The target is small ribosomal subunit protein bS6c from Florideophyceae.

Target sequence: MFLNTYEIVYILRPNTTEKVNLEIVSEYKNLIKKNGGYDICVQHRGRRHLSYNIKQYYDAIYVQMTFKGNGQMIGMIEKSMKFNEYIIRYLTTRQDKVIEPTITV

Starting nanobody, numbered sequentially along the chain: EVQLVESGGGLVQAGGSLRLSCAASGSIFGPHYMGWYRQAPGKQRVVVASIRIFGSTKYSNSVKGRFTISRDNAKNTVYLQMNSLKPEDTAVYYCWLLDMNGARYWGQGTQVTVSS

All structures and outcomes here were computed rather than measured, so every statement about binding is a prediction.

## Variant 1: I28K, R52I

Mutating the binder with I28K in CDR1 and R52I in CDR2 weakened the modelled interaction. R52 had formed a salt bridge with target E7 and hydrogen bonds to target T93 and the R94 backbone, none of which an isoleucine side chain can make. Binder position 28 also lost its backbone hydrogen bond to target S51, and the pose shifted.

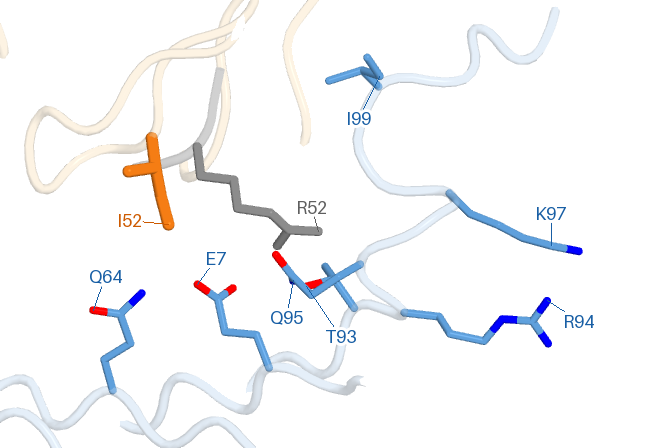
R52I near target E7, T93 and R94, with the old side chain gray, the new one orange and target residues blue. The close-ups each come from a single predicted structure, whose polar contacts are dashed; the text goes by what most predictions agree on, which may be fewer bonds.

## Variant 2: I28A, F29M, Y59F

With I28A, F29M and Y59F, the modelled interaction was essentially unchanged, and the starting design was kept. Binder F29 had rested against target Y52, I54 and R89, whereas methionine only grazed S51 and I54. Binder positions 28 and 59 made glancing contacts. Why the lost packing cost so little is unclear.

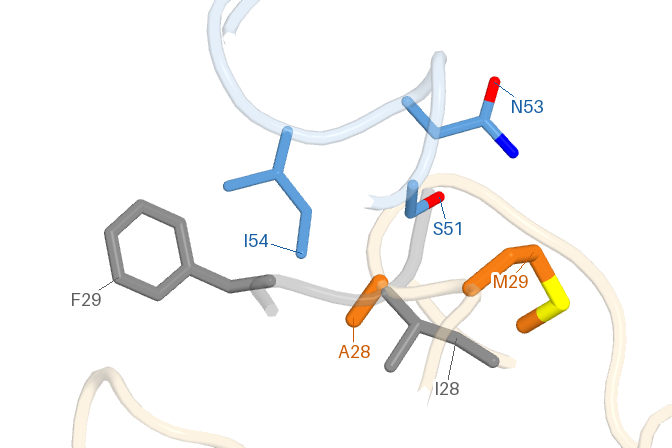
F29M and I28A near target S51 and I54, with the old binder laid onto the new pose.

## Variant 3: Y33L

Y33L, in CDR1, underperformed in silico. The tyrosine had hydrogen-bonded to target E7 while lying against L91, T93 and I99. Leucine kept only the I99 contact, probably because it lacks the ring's reach and hydroxyl.

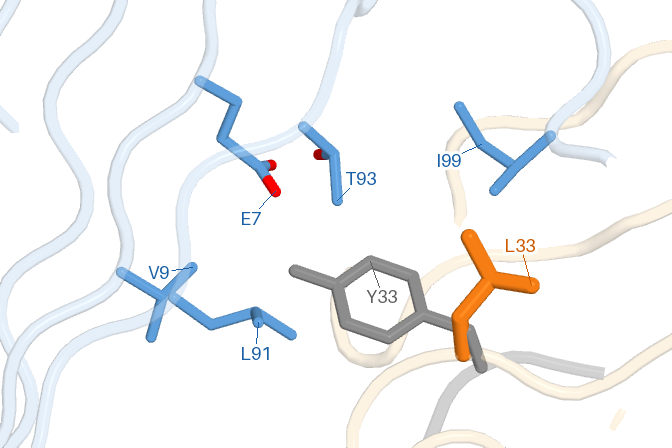
Y33L beside target E7, L91, T93 and I99.

## Variant 4: H32L

H32L, also in CDR1, gave a predicted loss. The histidine had no steady partner, and leucine reached target V9. However, binder P31 left target Y62, and binder Y33 traded target L91 and T93 for Q95 and P101. The rearrangement may have cost more than it returned.

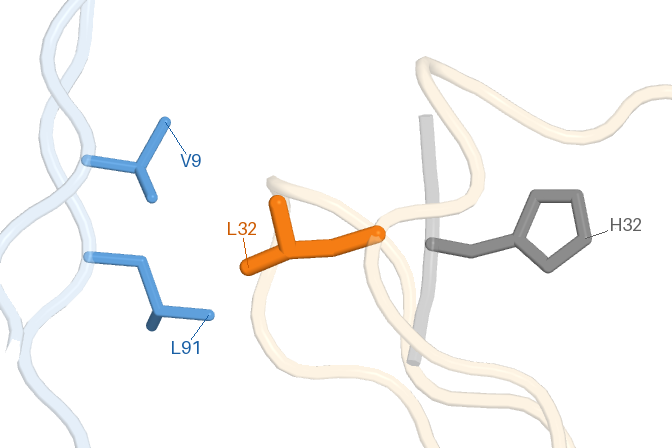
H32L beside target V9 and L91.

## Variant 5: L98Y

The modelled interface deteriorated sharply with L98Y in CDR3. The leucine had sat against target L91, where a bulkier, more polar tyrosine may not fit. The complex could not be modelled reliably enough to check.

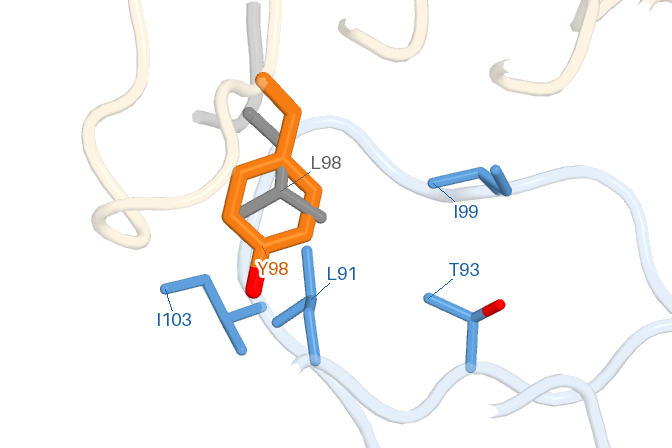
L98Y with target L91, T93, I99 and I103.

## Variant 6: S50F, F54D, R104Y

Combining S50F, F54D and R104Y brought a large predicted loss and left the binder's placement uncertain. Binder S50 and R104 had hydrogen-bonded to the target backbone at I99 and P101, while binder F54 had covered target V9, R45, R48 and Q64. Aspartate might complement those arginines, but it offers little packing surface. Any of the mutations could have been responsible.

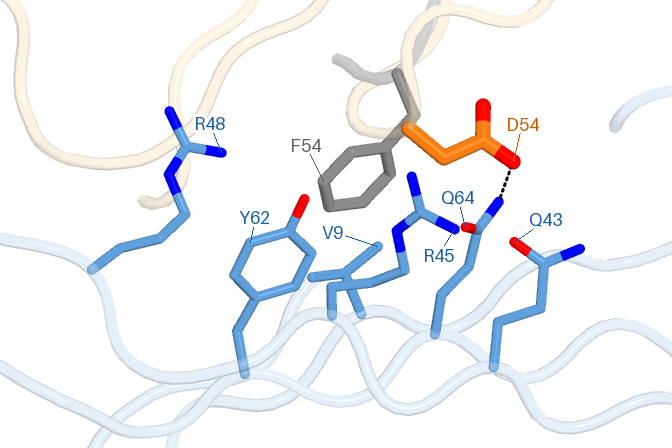
F54D among target V9, R45, R48 and Q64.

## Variant 7: Y33I, K58S, N101G

Y33I, K58S and N101G together weakened the modelled interaction. Target E7 lost both its hydrogen bond from binder Y33 and its salt bridge with binder R52, and G101 gave up a hydrogen bond to target R89. New contacts, including a bond from binder S58 to the target Q95 backbone, apparently did not compensate.

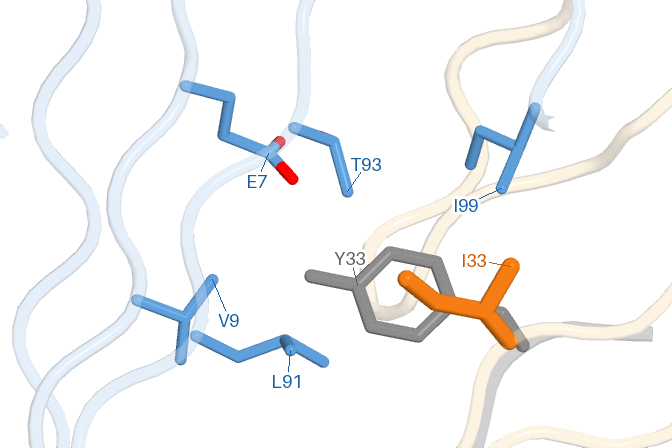
Y33I near target E7, L91 and I99.

## Variant 8: R52M, K58H

The CDR2 pair R52M and K58H underperformed badly in silico, with no dependable binding geometry. K58 had lain along target D96, K97 and V98. Methionine, like isoleucine earlier, could not replace the arginine's polar link to target E7, a plausible contributor.

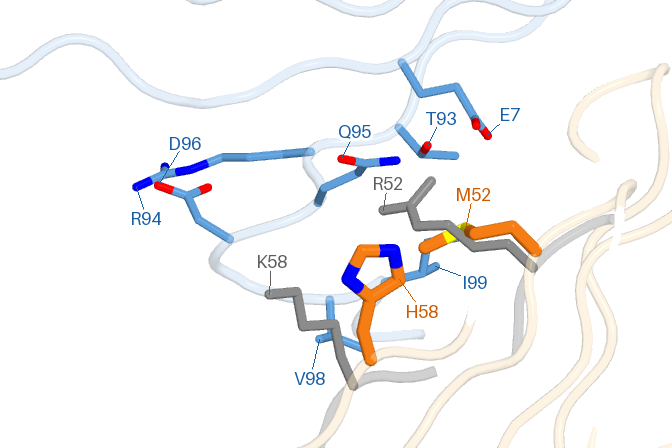
R52M and K58H with target E7, T93, D96 and V98.

## Variant 9: K58E, L98G

A large predicted loss followed K58E and L98G. Glycine removed the side chain that had met target L91, and glutamate may have been repelled by target D96. Without a trustworthy model of the complex, both explanations remained conjecture.

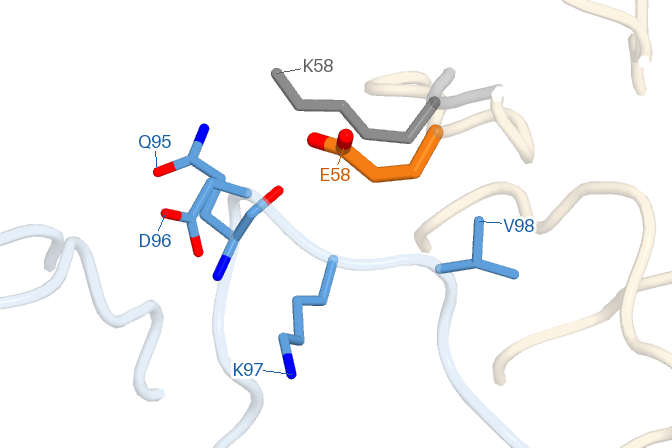
K58E beside target D96, K97 and V98.

## Variant 10: H32L, R52H

Pairing H32L with R52H improved the modelled interface, and this became the best design so far. In a shifted pose, H52 lay against target E7 and hydrogen-bonded to it, while L32 reached both target V9 and L91. Binder Y33 moved from target E7 and L91 to Q95 and P101. Since H32L alone had underperformed, the shorter residue at 52 probably let the leucine settle in while still giving E7 a polar partner.

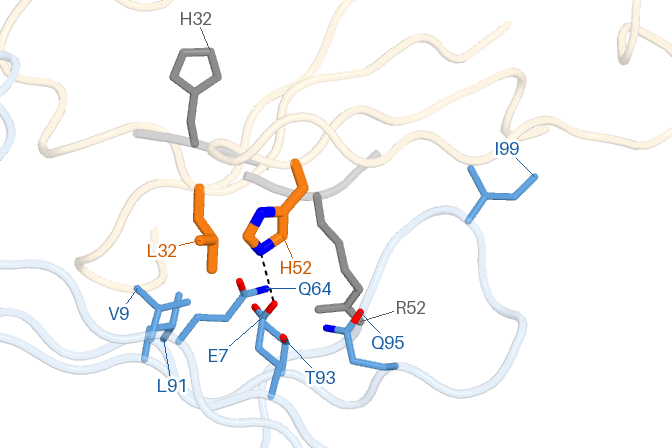
R52H and H32L with target E7, V9 and L91.

## Variant 11: N101D

Adding N101D in CDR3 produced a predicted gain and was carried forward. The asparagine's hydrogen bond to target R89 disappeared, and aspartate found no steady partner. The benefit seems to have been indirect: binder F29 gained packing against target I88 and a backbone hydrogen bond to target S51, which also bonded to the binder's framework residue N76.

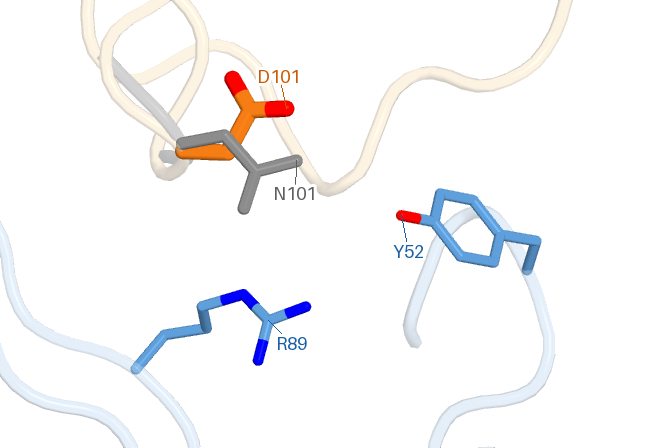
N101D near target Y52 and R89.

## Variant 12: G30A, F54Y, Y59N

The modelled interaction became much weaker with G30A, F54Y and Y59N. Binder Y54 kept target R45, Y62 and Q64 but lost V9 and R48, suggesting that the hydroxyl displaced the ring. Binder positions 30 and 59 had hardly engaged the target, though their mutations could have altered loop shape.

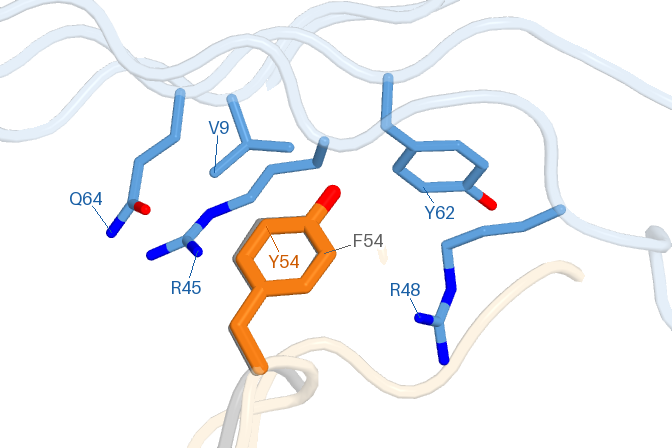
F54Y among target V9, R45, R48, Y62 and Q64.

## Variant 13: F29V, S50K, F54W

In silico, the variant carrying F29V, S50K and F54W underperformed the best design so far. F29 had by now nestled among target I11, L50, Y52, I54, I88 and R89, and the smaller valine retained only I54 of these. Binder K50 lacked the serine's hydrogen bond to the target I99 backbone, and W54 lost target R48.

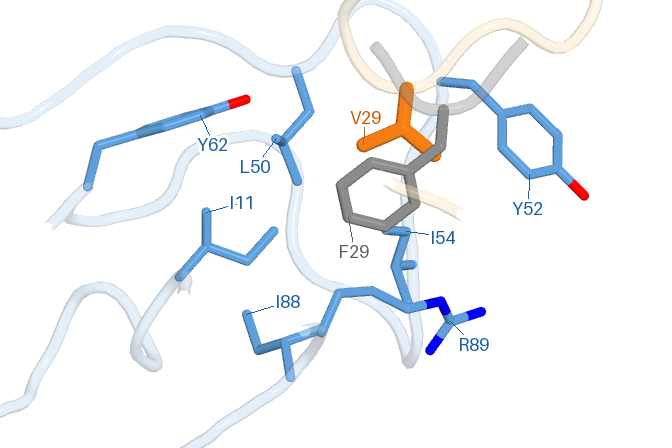
F29V among target I11, L50, I54 and I88.

## Variant 14: I53L

I53L in CDR2 made no appreciable predicted difference and was not kept. Both isomers leaned on target Y62, suggesting tolerance of either branching pattern.

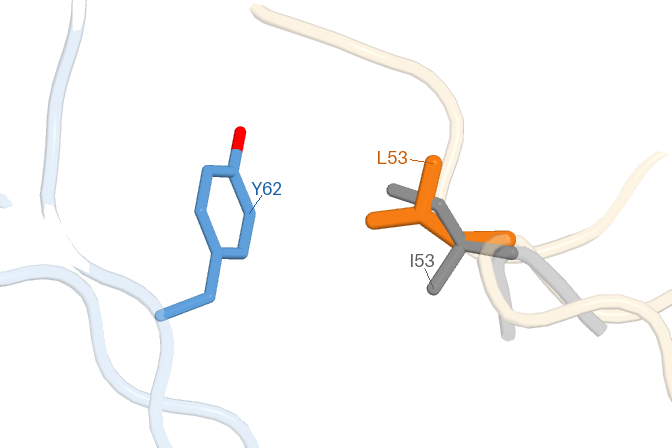
I53L beside target Y62.

## Variant 15: I28L, Y33D, K58W

With I28L, Y33D and K58W, the modelled interface deteriorated severely. D33 lost the tyrosine's contacts with target Q95 and P101. W58 rested on target V98 without the lysine's hydrogen bonds to the D96 and V98 backbone. Binder position 28 stayed peripheral, so the damage more likely arose along the target's C-terminal stretch.

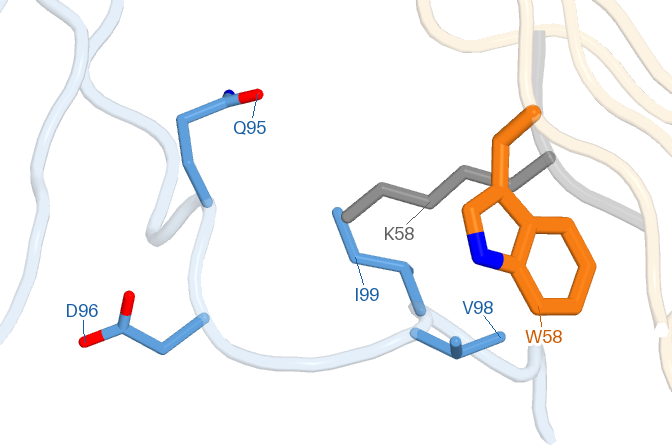
K58W near target D96, V98 and I99.

## Variant 16: F29M, F54Y, R104S

F29M, F54Y and R104S amounted to a predicted loss. M29 no longer reached target I11, L50 or I88, and Y54 again missed target V9 and R48. S104 lost all the arginine's steady contacts, including a salt bridge to target E100. Their separate costs could not be resolved.

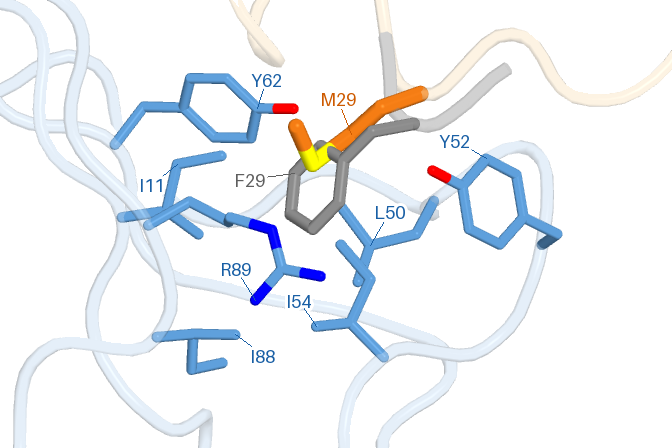
F29M among target I11, L50, Y52, I54 and I88.

## Variant 17: K58V, A103E

K58V with A103E made the modelled interaction weaker. Valine still touched target I99 but could not reproduce the lysine's hydrogen bonds to the target backbone, and binder position 103 remained unengaged. A salt bridge appeared between binder D101 and target R89, while binder F29 and S50 each lost a hydrogen bond.

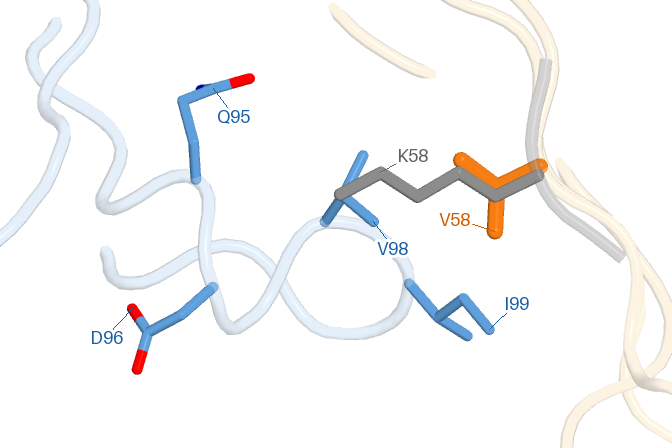
K58V near target D96, V98 and I99.

## Variant 18: I28K, I53L, S56Q

The combination of I28K, I53L and S56Q outperformed the best design so far in silico and was kept. Where I28 had only skimmed the surface, the long lysine side chain lay against target Y52 and I54. The binder backbone at G26 and F29 gained hydrogen bonds to target Y52 and Y62, respectively. L53 still met target Y62, and Q56 had no steady partner. Because I53L alone had been neutral, I28K is the likeliest contributor, though it was never tried alone and had underperformed alongside R52I.

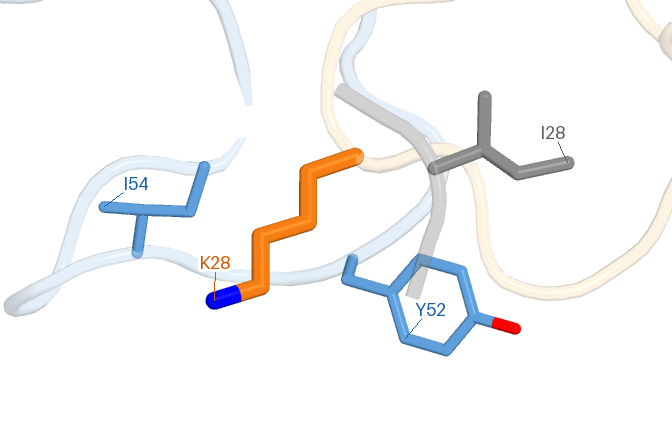
I28K beside target Y52 and I54, with the old binder laid onto the new pose.

## What this target wants

The best design overall was variant 18, carrying I28K, H32L, R52H, I53L, S56Q and N101D. It showed a large predicted gain over the start, with a confidently modelled interface.

Final sequence: EVQLVESGGGLVQAGGSLRLSCAASGSKFGPLYMGWYRQAPGKQRVVVASIHLFGQTKYSNSVKGRFTISRDNAKNTVYLQMNSLKPEDTAVYYCWLLDMDGARYWGQGTQVTVSS

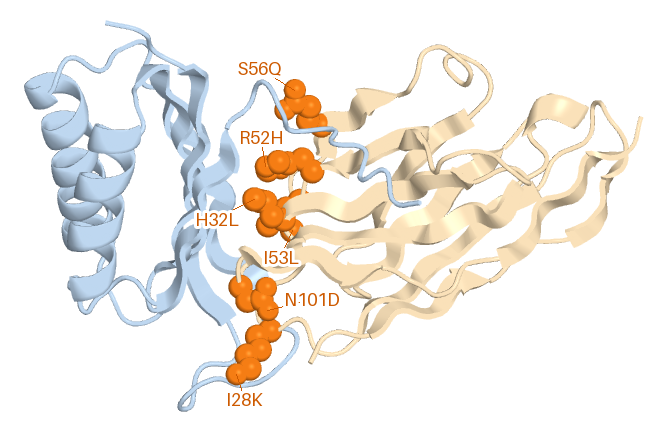
The final complex, with the target pale blue, the binder pale orange and side chains that differ from the start as orange spheres.

The predictions favor hydrophobic coverage of the target's strands and the adjoining loop. Binder F29 sat among target I11, L50, I54 and I88, although methionine was tolerated in the starting pose. Binder L32, L98 and the never-mutated M100 gathered around target L91, and binder F54 spanned target V9, R45, R48, Y62 and Q64. Either leucine or isoleucine suited binder position 53.

They also favor polar partners around that patch: a hydrogen-bond donor at binder 52 for target E7, best as histidine paired with L32, and retention of binder Y33, S50, K58 and R104 along the target's C-terminal stretch.

The models argue against nonpolar residues at binder 52, smaller ones at 33, tyrosine or glycine at 98, and replacing F54 or K58. Of these warnings, only Y33L and L98Y rest on single mutations, so the others are less certain.